Designing a minibinder against reactive intermediate/imine deaminase

The target is a bacterial reactive intermediate/imine deaminase.

Target sequence: MMKLINDPKSPAAIGPYSHAVTVGNLLFTSGQIPINPETSSIVEDEIRVQTEQVINNLASILQSQDLSLNNIIKTTVFLKDIKEFADFNSVYETRFGSHKPARSTIEVASLPLNSRVEIEAVAEIPNLQE

Starting binder sequence: QDLLADLENAPVLKRQIKRYEPGPVFDEFLAAAKRYPRLSNILKARVVFAYARKNPDKLSDEDFDLLERQRERYAKTKNAPEVDDILARRRQ

A model of the two together, with the target as the first chain:
Amino acid sequence: MMKLINDPKSPAAIGPYSHAVTVGNLLFTSGQIPINPETSSIVEDEIRVQTEQVINNLASILQSQDLSLNNIIKTTVFLKDIKEFADFNSVYETRFGSHKPARSTIEVASLPLNSRVEIEAVAEIPNLQE
Amino acid sequence: QDLLADLENAPVLKRQIKRYEPGPVFDEFLAAAKRYPRLSNILKARVVFAYARKNPDKLSDEDFDLLERQRERYAKTKNAPEVDDILARRRQ
């Protein structure tokens, strides 16, 4: 059965979407942009700061479902400027540590609210069977 | 070498928790699992459940909270009666 997820600690979902949807043992997040949930504003206009906030927003959604970043199996990264890839990747590598989900990274024409980065994720829900 | 890396690997985790007997090594494994920020709350609860089966009177309030948080997920498994029995002992 499909479940719709809205995490009250993440930036509000304004529009016809949920923060995440679960089906079976999979969780799919909406694309996260670098809005600070406490201020409801985009953080500093710098790729490393924005990547950190996007990953914090993903982590918050996962924590609401008792998951962590280690449960992510796929990320899709949208960059405003591909020349910022190395700086984006430095933060991403630090946050995921030894965990290496499948990843696509692409440059896009524009992102909401002039964001430099947006990330969506698919996560696996662990099985409690012995 | 890094116990935390083993905690990230579900097949390894399943084998490790079956090998532990009551004692300080199992106590330390539970503490390590609880401290690891990238271990999901679902898997932390699995470690708590394995610990509780062999250490029925040693659960902390935090341990009970971790297991209780997963009660709905456990209700769909063959372990539901045992998990419910463990949780029922919290306030006796």

All structures and outcomes here are computed predictions, plausible but unverified by measurement.

Q: Asn41, in helix 4 of the starting binder, lies against target Asp66 and hydrogen-bonds to it through both backbone and side chain. What is the predicted binding consequence of Asn41Leu?

A: Enhanced binding, and this mutant becomes the template for further mutations. Leucine gives up the side-chain bond but keeps the backbone bond and packing, while binder Arg38 gains a hydrogen bond to the target's Phe96 backbone. Leucine's preference for helices may steady this segment.

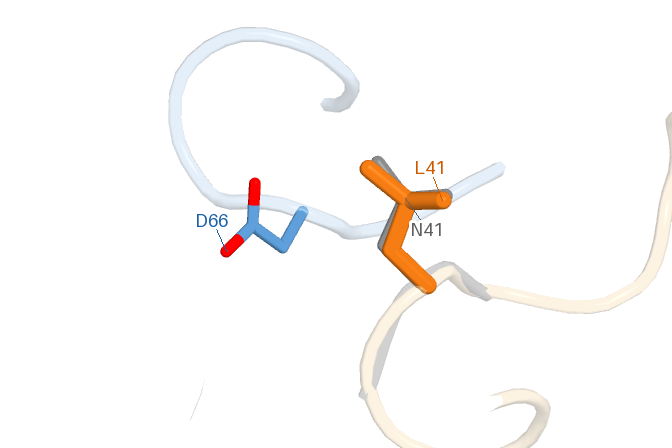
Asn41Leu beside target Asp66, with the old side chain gray, the new one orange and the target blue. Only one of the repeated predictions is pictured each time, with dashes for its possible hydrogen bonds; the text counts only contacts that most of the models share.

Q: Binder Ser40 sits in a loop against target Leu67. What does Ser40Arg do to predicted affinity?

A: Lowers it sharply, so the template stays. The mutant cannot be placed reliably on the target, perhaps because arginine needs far more room than serine.

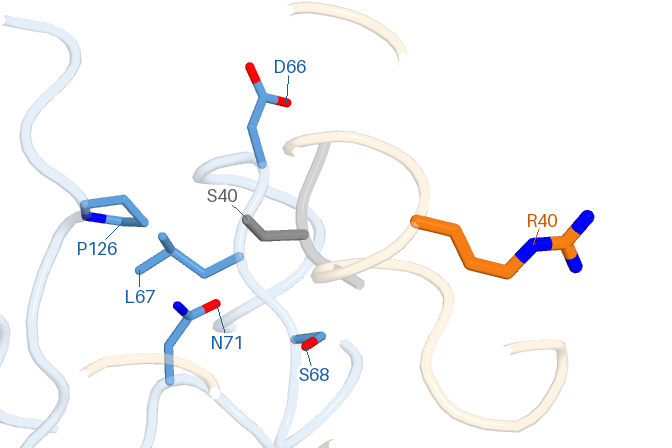
Ser40Arg laid onto the template's pose, with target Asp66, Leu67, Ser68, Asn71 and Pro126.

Q: Binder loop residue Leu39 only grazes target Ser68. Can you tell me what Leu39Val does to modelled affinity?

A: Leaves it about unchanged, and leucine stays. Valine makes the same glancing contact, and the loss of a few polar links elsewhere appears to cost little.

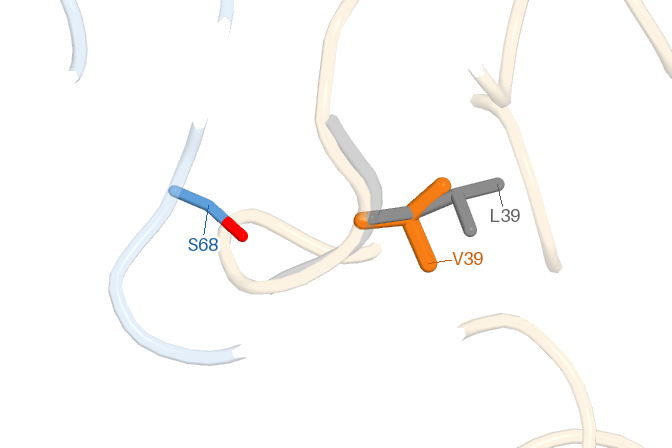
Leu39Val beside target Ser68.

Q: Leu43, in binder helix 4, rests on target Pro126. Is Leu43Asp expected to improve or spoil binding?

A: It is expected to improve it, and the mutant becomes the template. Aspartate still touches Pro126 and adds a hydrogen bond to target Asn71, as does binder Ser40. Binder Lys14 also replaces binder Arg53 in a salt bridge with target Glu130. The gain plausibly comes from giving the target's asparagine a polar partner, which leucine cannot be.

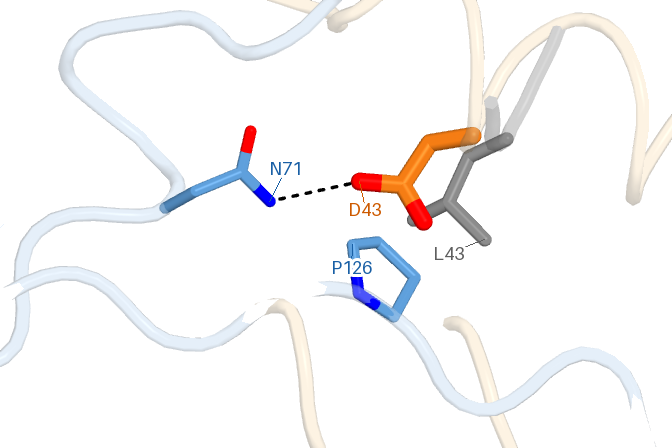
Leu43Asp with target Asn71 and Pro126.

Q: Binder loop residue Ser60 has no lasting contact with the target. Is Ser60Thr a help, a hindrance or neither for predicted binding?

A: Neither, really, and it is not kept. Threonine also stays clear of the target. The salt bridge from binder Lys14 to target Glu130 disappears, suggesting that it matters little.

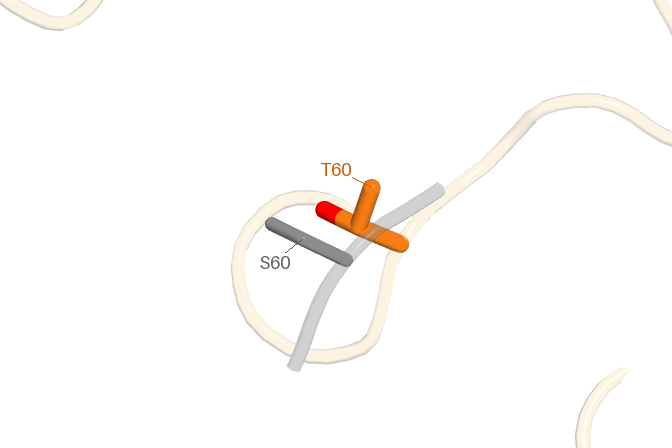
Ser60Thr, with no target residue near enough to draw.

Q: Tyr36, in a binder loop, brushes target Asn70. What is the computed effect of Tyr36Leu on binding?

A: None. Leucine makes no steady target contact, so the ring's light touch seems dispensable. The template is unchanged.

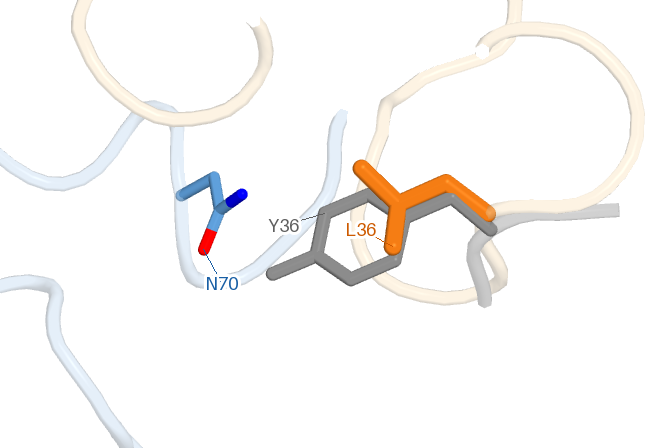
Tyr36Leu with target Asn70.

Q: Glu8, in binder helix 1, hydrogen-bonds to target Ser98. How would you summarise the predicted consequence of Glu8Asn?

A: Essentially unaltered binding, so glutamate stays. The shorter asparagine only skims target Asn70 and Ser98. The lost bond may be worth little because water can satisfy the same groups.

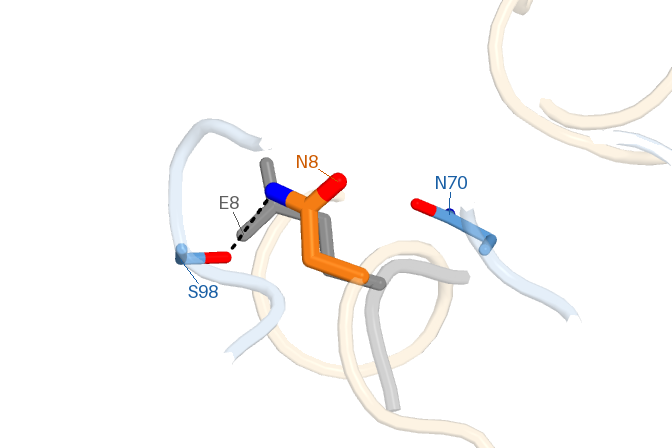
Glu8Asn with target Asn70 and Ser98.

Q: Arg69, in binder helix 5, lies against target Asp66 and forms a salt bridge with it. What does Arg69Tyr do to modelled affinity?

A: Lowers it greatly, and the mutant is set aside. No dependable bound arrangement emerges. Tyrosine lacks the positive charge that complements the aspartate, and its rigid ring may fit poorly.

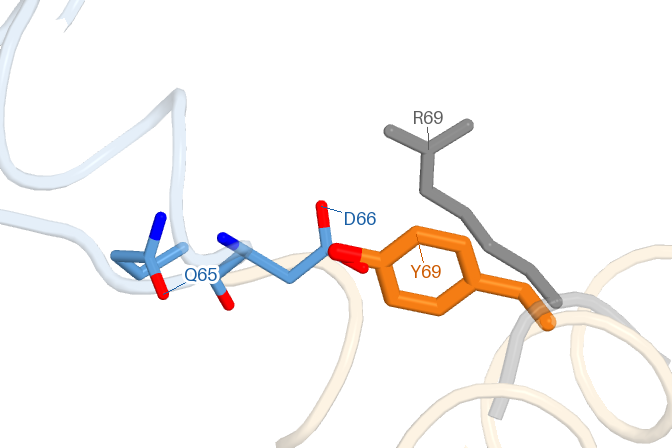
Arg69Tyr laid onto the template's pose, with target Gln65 and Asp66.

Q: Binder Ser40 now both touches target Leu67 and hydrogen-bonds to target Asn71. Tell me, what does Ser40Thr do to predicted affinity?

A: Lowers it steeply, so serine stays. How this mutant would dock is uncertain. Threonine retains a hydroxyl, so its extra methyl group may crowd the site or distort the loop.

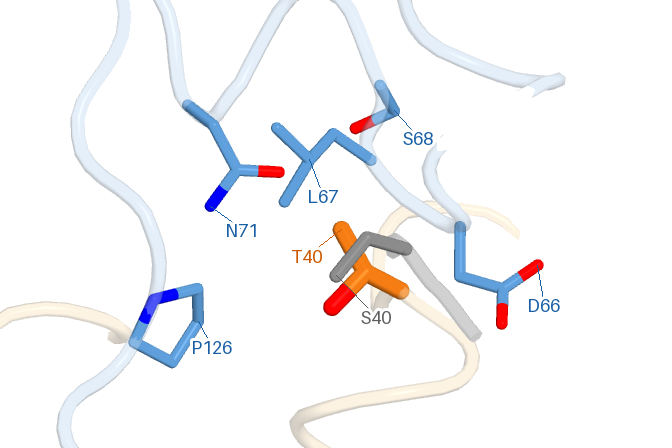
Ser40Thr with target Asp66, Leu67, Ser68, Asn71 and Pro126.

Q: Binder Arg69 pairs its charge with target Asp66. Does Arg69Gln tend to improve or spoil computed binding?

A: It tends to spoil it, and arginine stays. Neutral, shorter glutamine hardly reaches the aspartate. Binder Arg73 takes over the salt bridge, apparently without making up the loss.

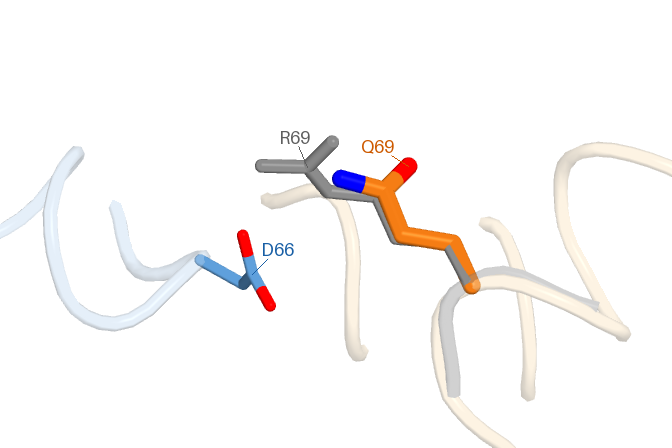
Arg69Gln beside target Asp66.

Q: Binder Leu41 holds target Asp66 through packing and a backbone hydrogen bond. What is your verdict on Leu41Asn for predicted binding: help, hindrance or neither?

A: A major hindrance, so leucine stays. Asparagine recovers its side-chain bond to Asp66, but binder Ser40 and Asp43 both lose theirs to target Asn71. Leucine may therefore serve by keeping its neighbours in position.

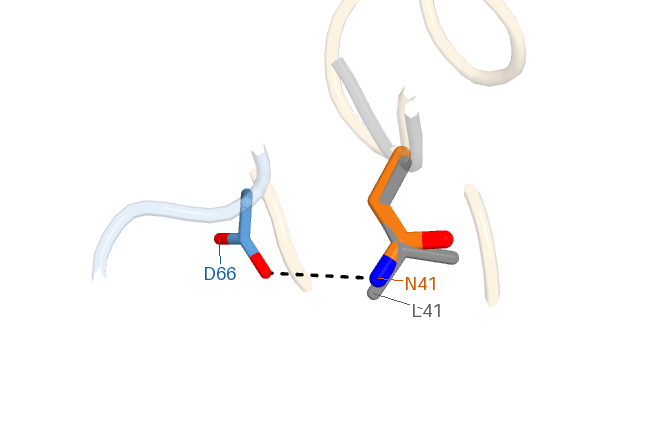
Leu41Asn beside target Asp66.

Q: Binder Asp43 hydrogen-bonds to target Asn71 and leans on target Pro126. Which word describes the modelled binding consequence of Asp43Ala?

A: Decline. Alanine's side chain cannot hydrogen-bond and scarcely meets the proline, which probably explains the drop, though contacts also shift elsewhere. The template keeps aspartate.

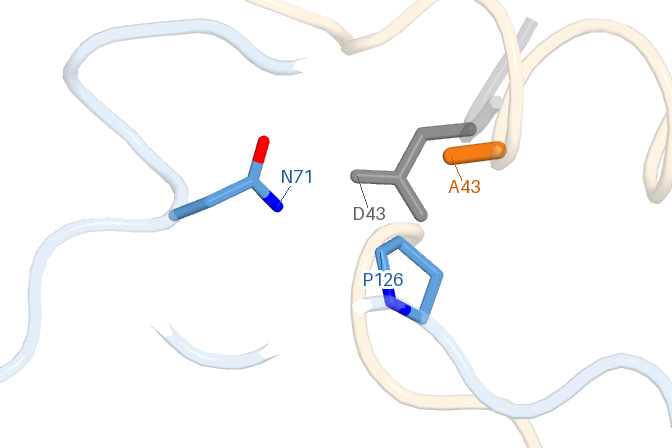
Asp43Ala with target Asn71 and Pro126.

Q: Binder Ser40 contacts target Leu67 and Asn71. In brief, what is the predicted consequence of Ser40Asp?

A: Reduced binding, and the template stands. Aspartate keeps the hydrogen bond to Asn71 and presses against target Leu67, Asn71 and Pro126, but binder Ile42 loses its backbone bond to target Asp66. A residue larger than serine may push the two backbones out of alignment.

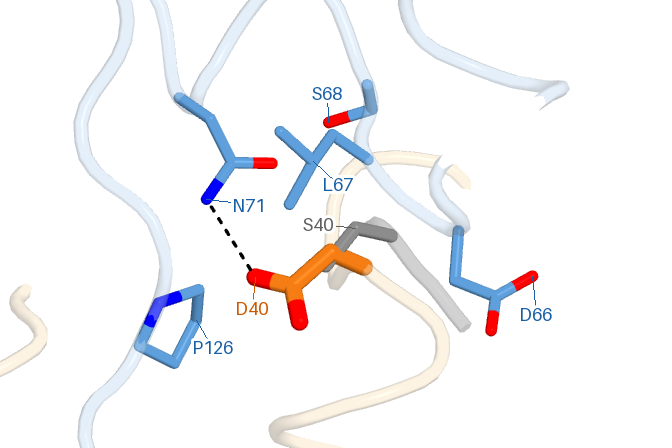
Ser40Asp with target Asp66, Leu67, Ser68, Asn71 and Pro126.

Q: Ala10, in binder helix 2, makes no consistent contact with the target. What does Ala10Leu do to computed affinity?

A: Raises it, and this mutant becomes the template. Leucine reaches target Asn71, probably filling space that alanine leaves empty. Binder Arg46 also trades contact with target Leu128 for a hydrogen bond to the target's Asn127 backbone.

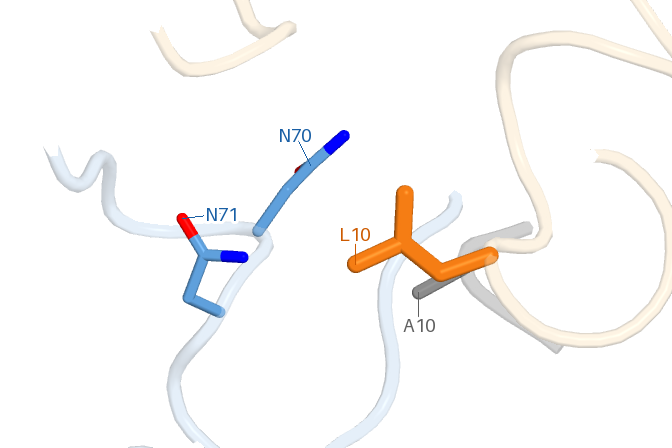
Ala10Leu with target Asn70 and Asn71.

Q: In this template, binder Ser60 still has no steady target contact. Can you tell me what Ser60Thr does to predicted affinity here?

A: Leaves it much the same, and serine stays. Threonine finds no partner either, presumably because this loop position is too far from the target.

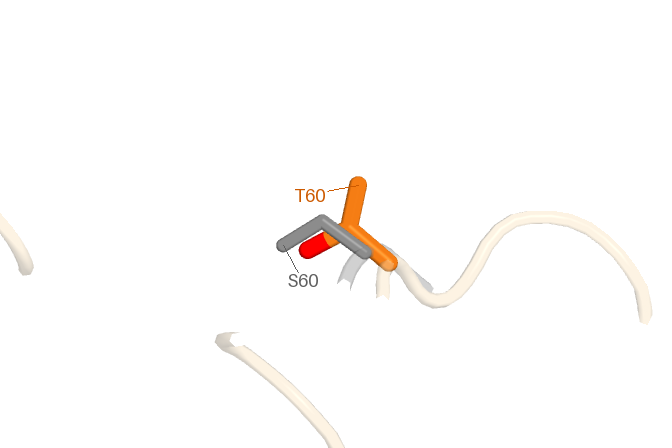
Ser60Thr, with no target residue within drawing range.

Q: Ile42, in binder helix 4, nestles among target Asp66, Leu67, Pro126 and Leu128, with a backbone hydrogen bond to Asp66. Is Ile42Val expected to improve or spoil binding?

A: It seems to do neither, so isoleucine stays. Valine preserves all these contacts, suggesting that a slightly smaller branched hydrophobic residue suffices.

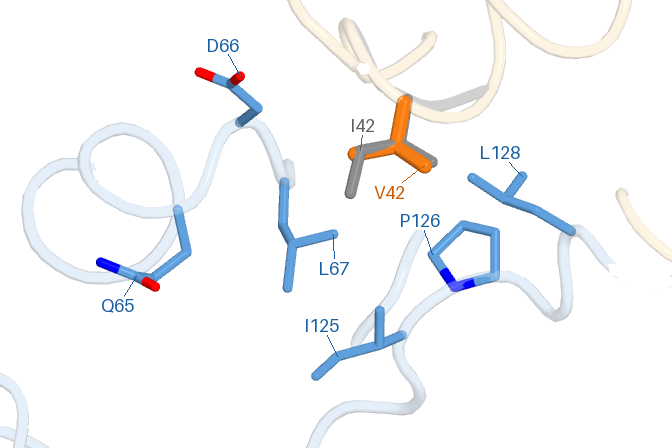
Ile42Val with target Gln65, Asp66, Leu67, Ile125, Pro126 and Leu128.

The best design overall is Ala10Leu/Asn41Leu/Leu43Asp. Its interface is confidently modelled, and it is predicted to bind far better than the starting binder.

Final binder sequence: QDLLADLENLPVLKRQIKRYEPGPVFDEFLAAAKRYPRLSLIDKARVVFAYARKNPDKLSDEDFDLLERQRERYAKTKNAPEVDDILARRRQ

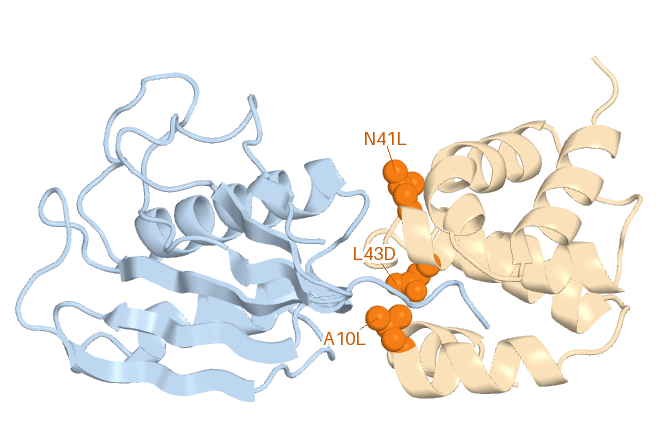
The final complex, with the target pale blue, the binder pale orange and the mutated side chains as orange spheres.

Q: What does this target want from a binder?

A: The predictions favor a hold on target Asp66, Asn71 and the loop from Pro126 to Gln129. Asp66 takes backbone hydrogen bonds from binder positions 41 and 42 and a salt bridge from binder Arg69. Leucine is preferred to asparagine at 41, while isoleucine or valine at 42 covers the target's Leu67, Pro126 and Leu128. Target Asn71 is best served by a small serine at binder position 40, a hydrogen-bonding aspartate at 43 and a leucine packing in from 10. Binder Arg38, Arg46, Tyr74 and others add contacts, but their importance is untested.

The predictions argue against enlarging binder Ser40, removing the charge at 69, restoring asparagine at 41 or using a nonpolar residue at 43. The mutations tried at binder positions 8, 36, 39 and 60 matter little. An added contact seems to pay only when the central hydrogen bonds to the target's Asp66 backbone and Asn71 survive.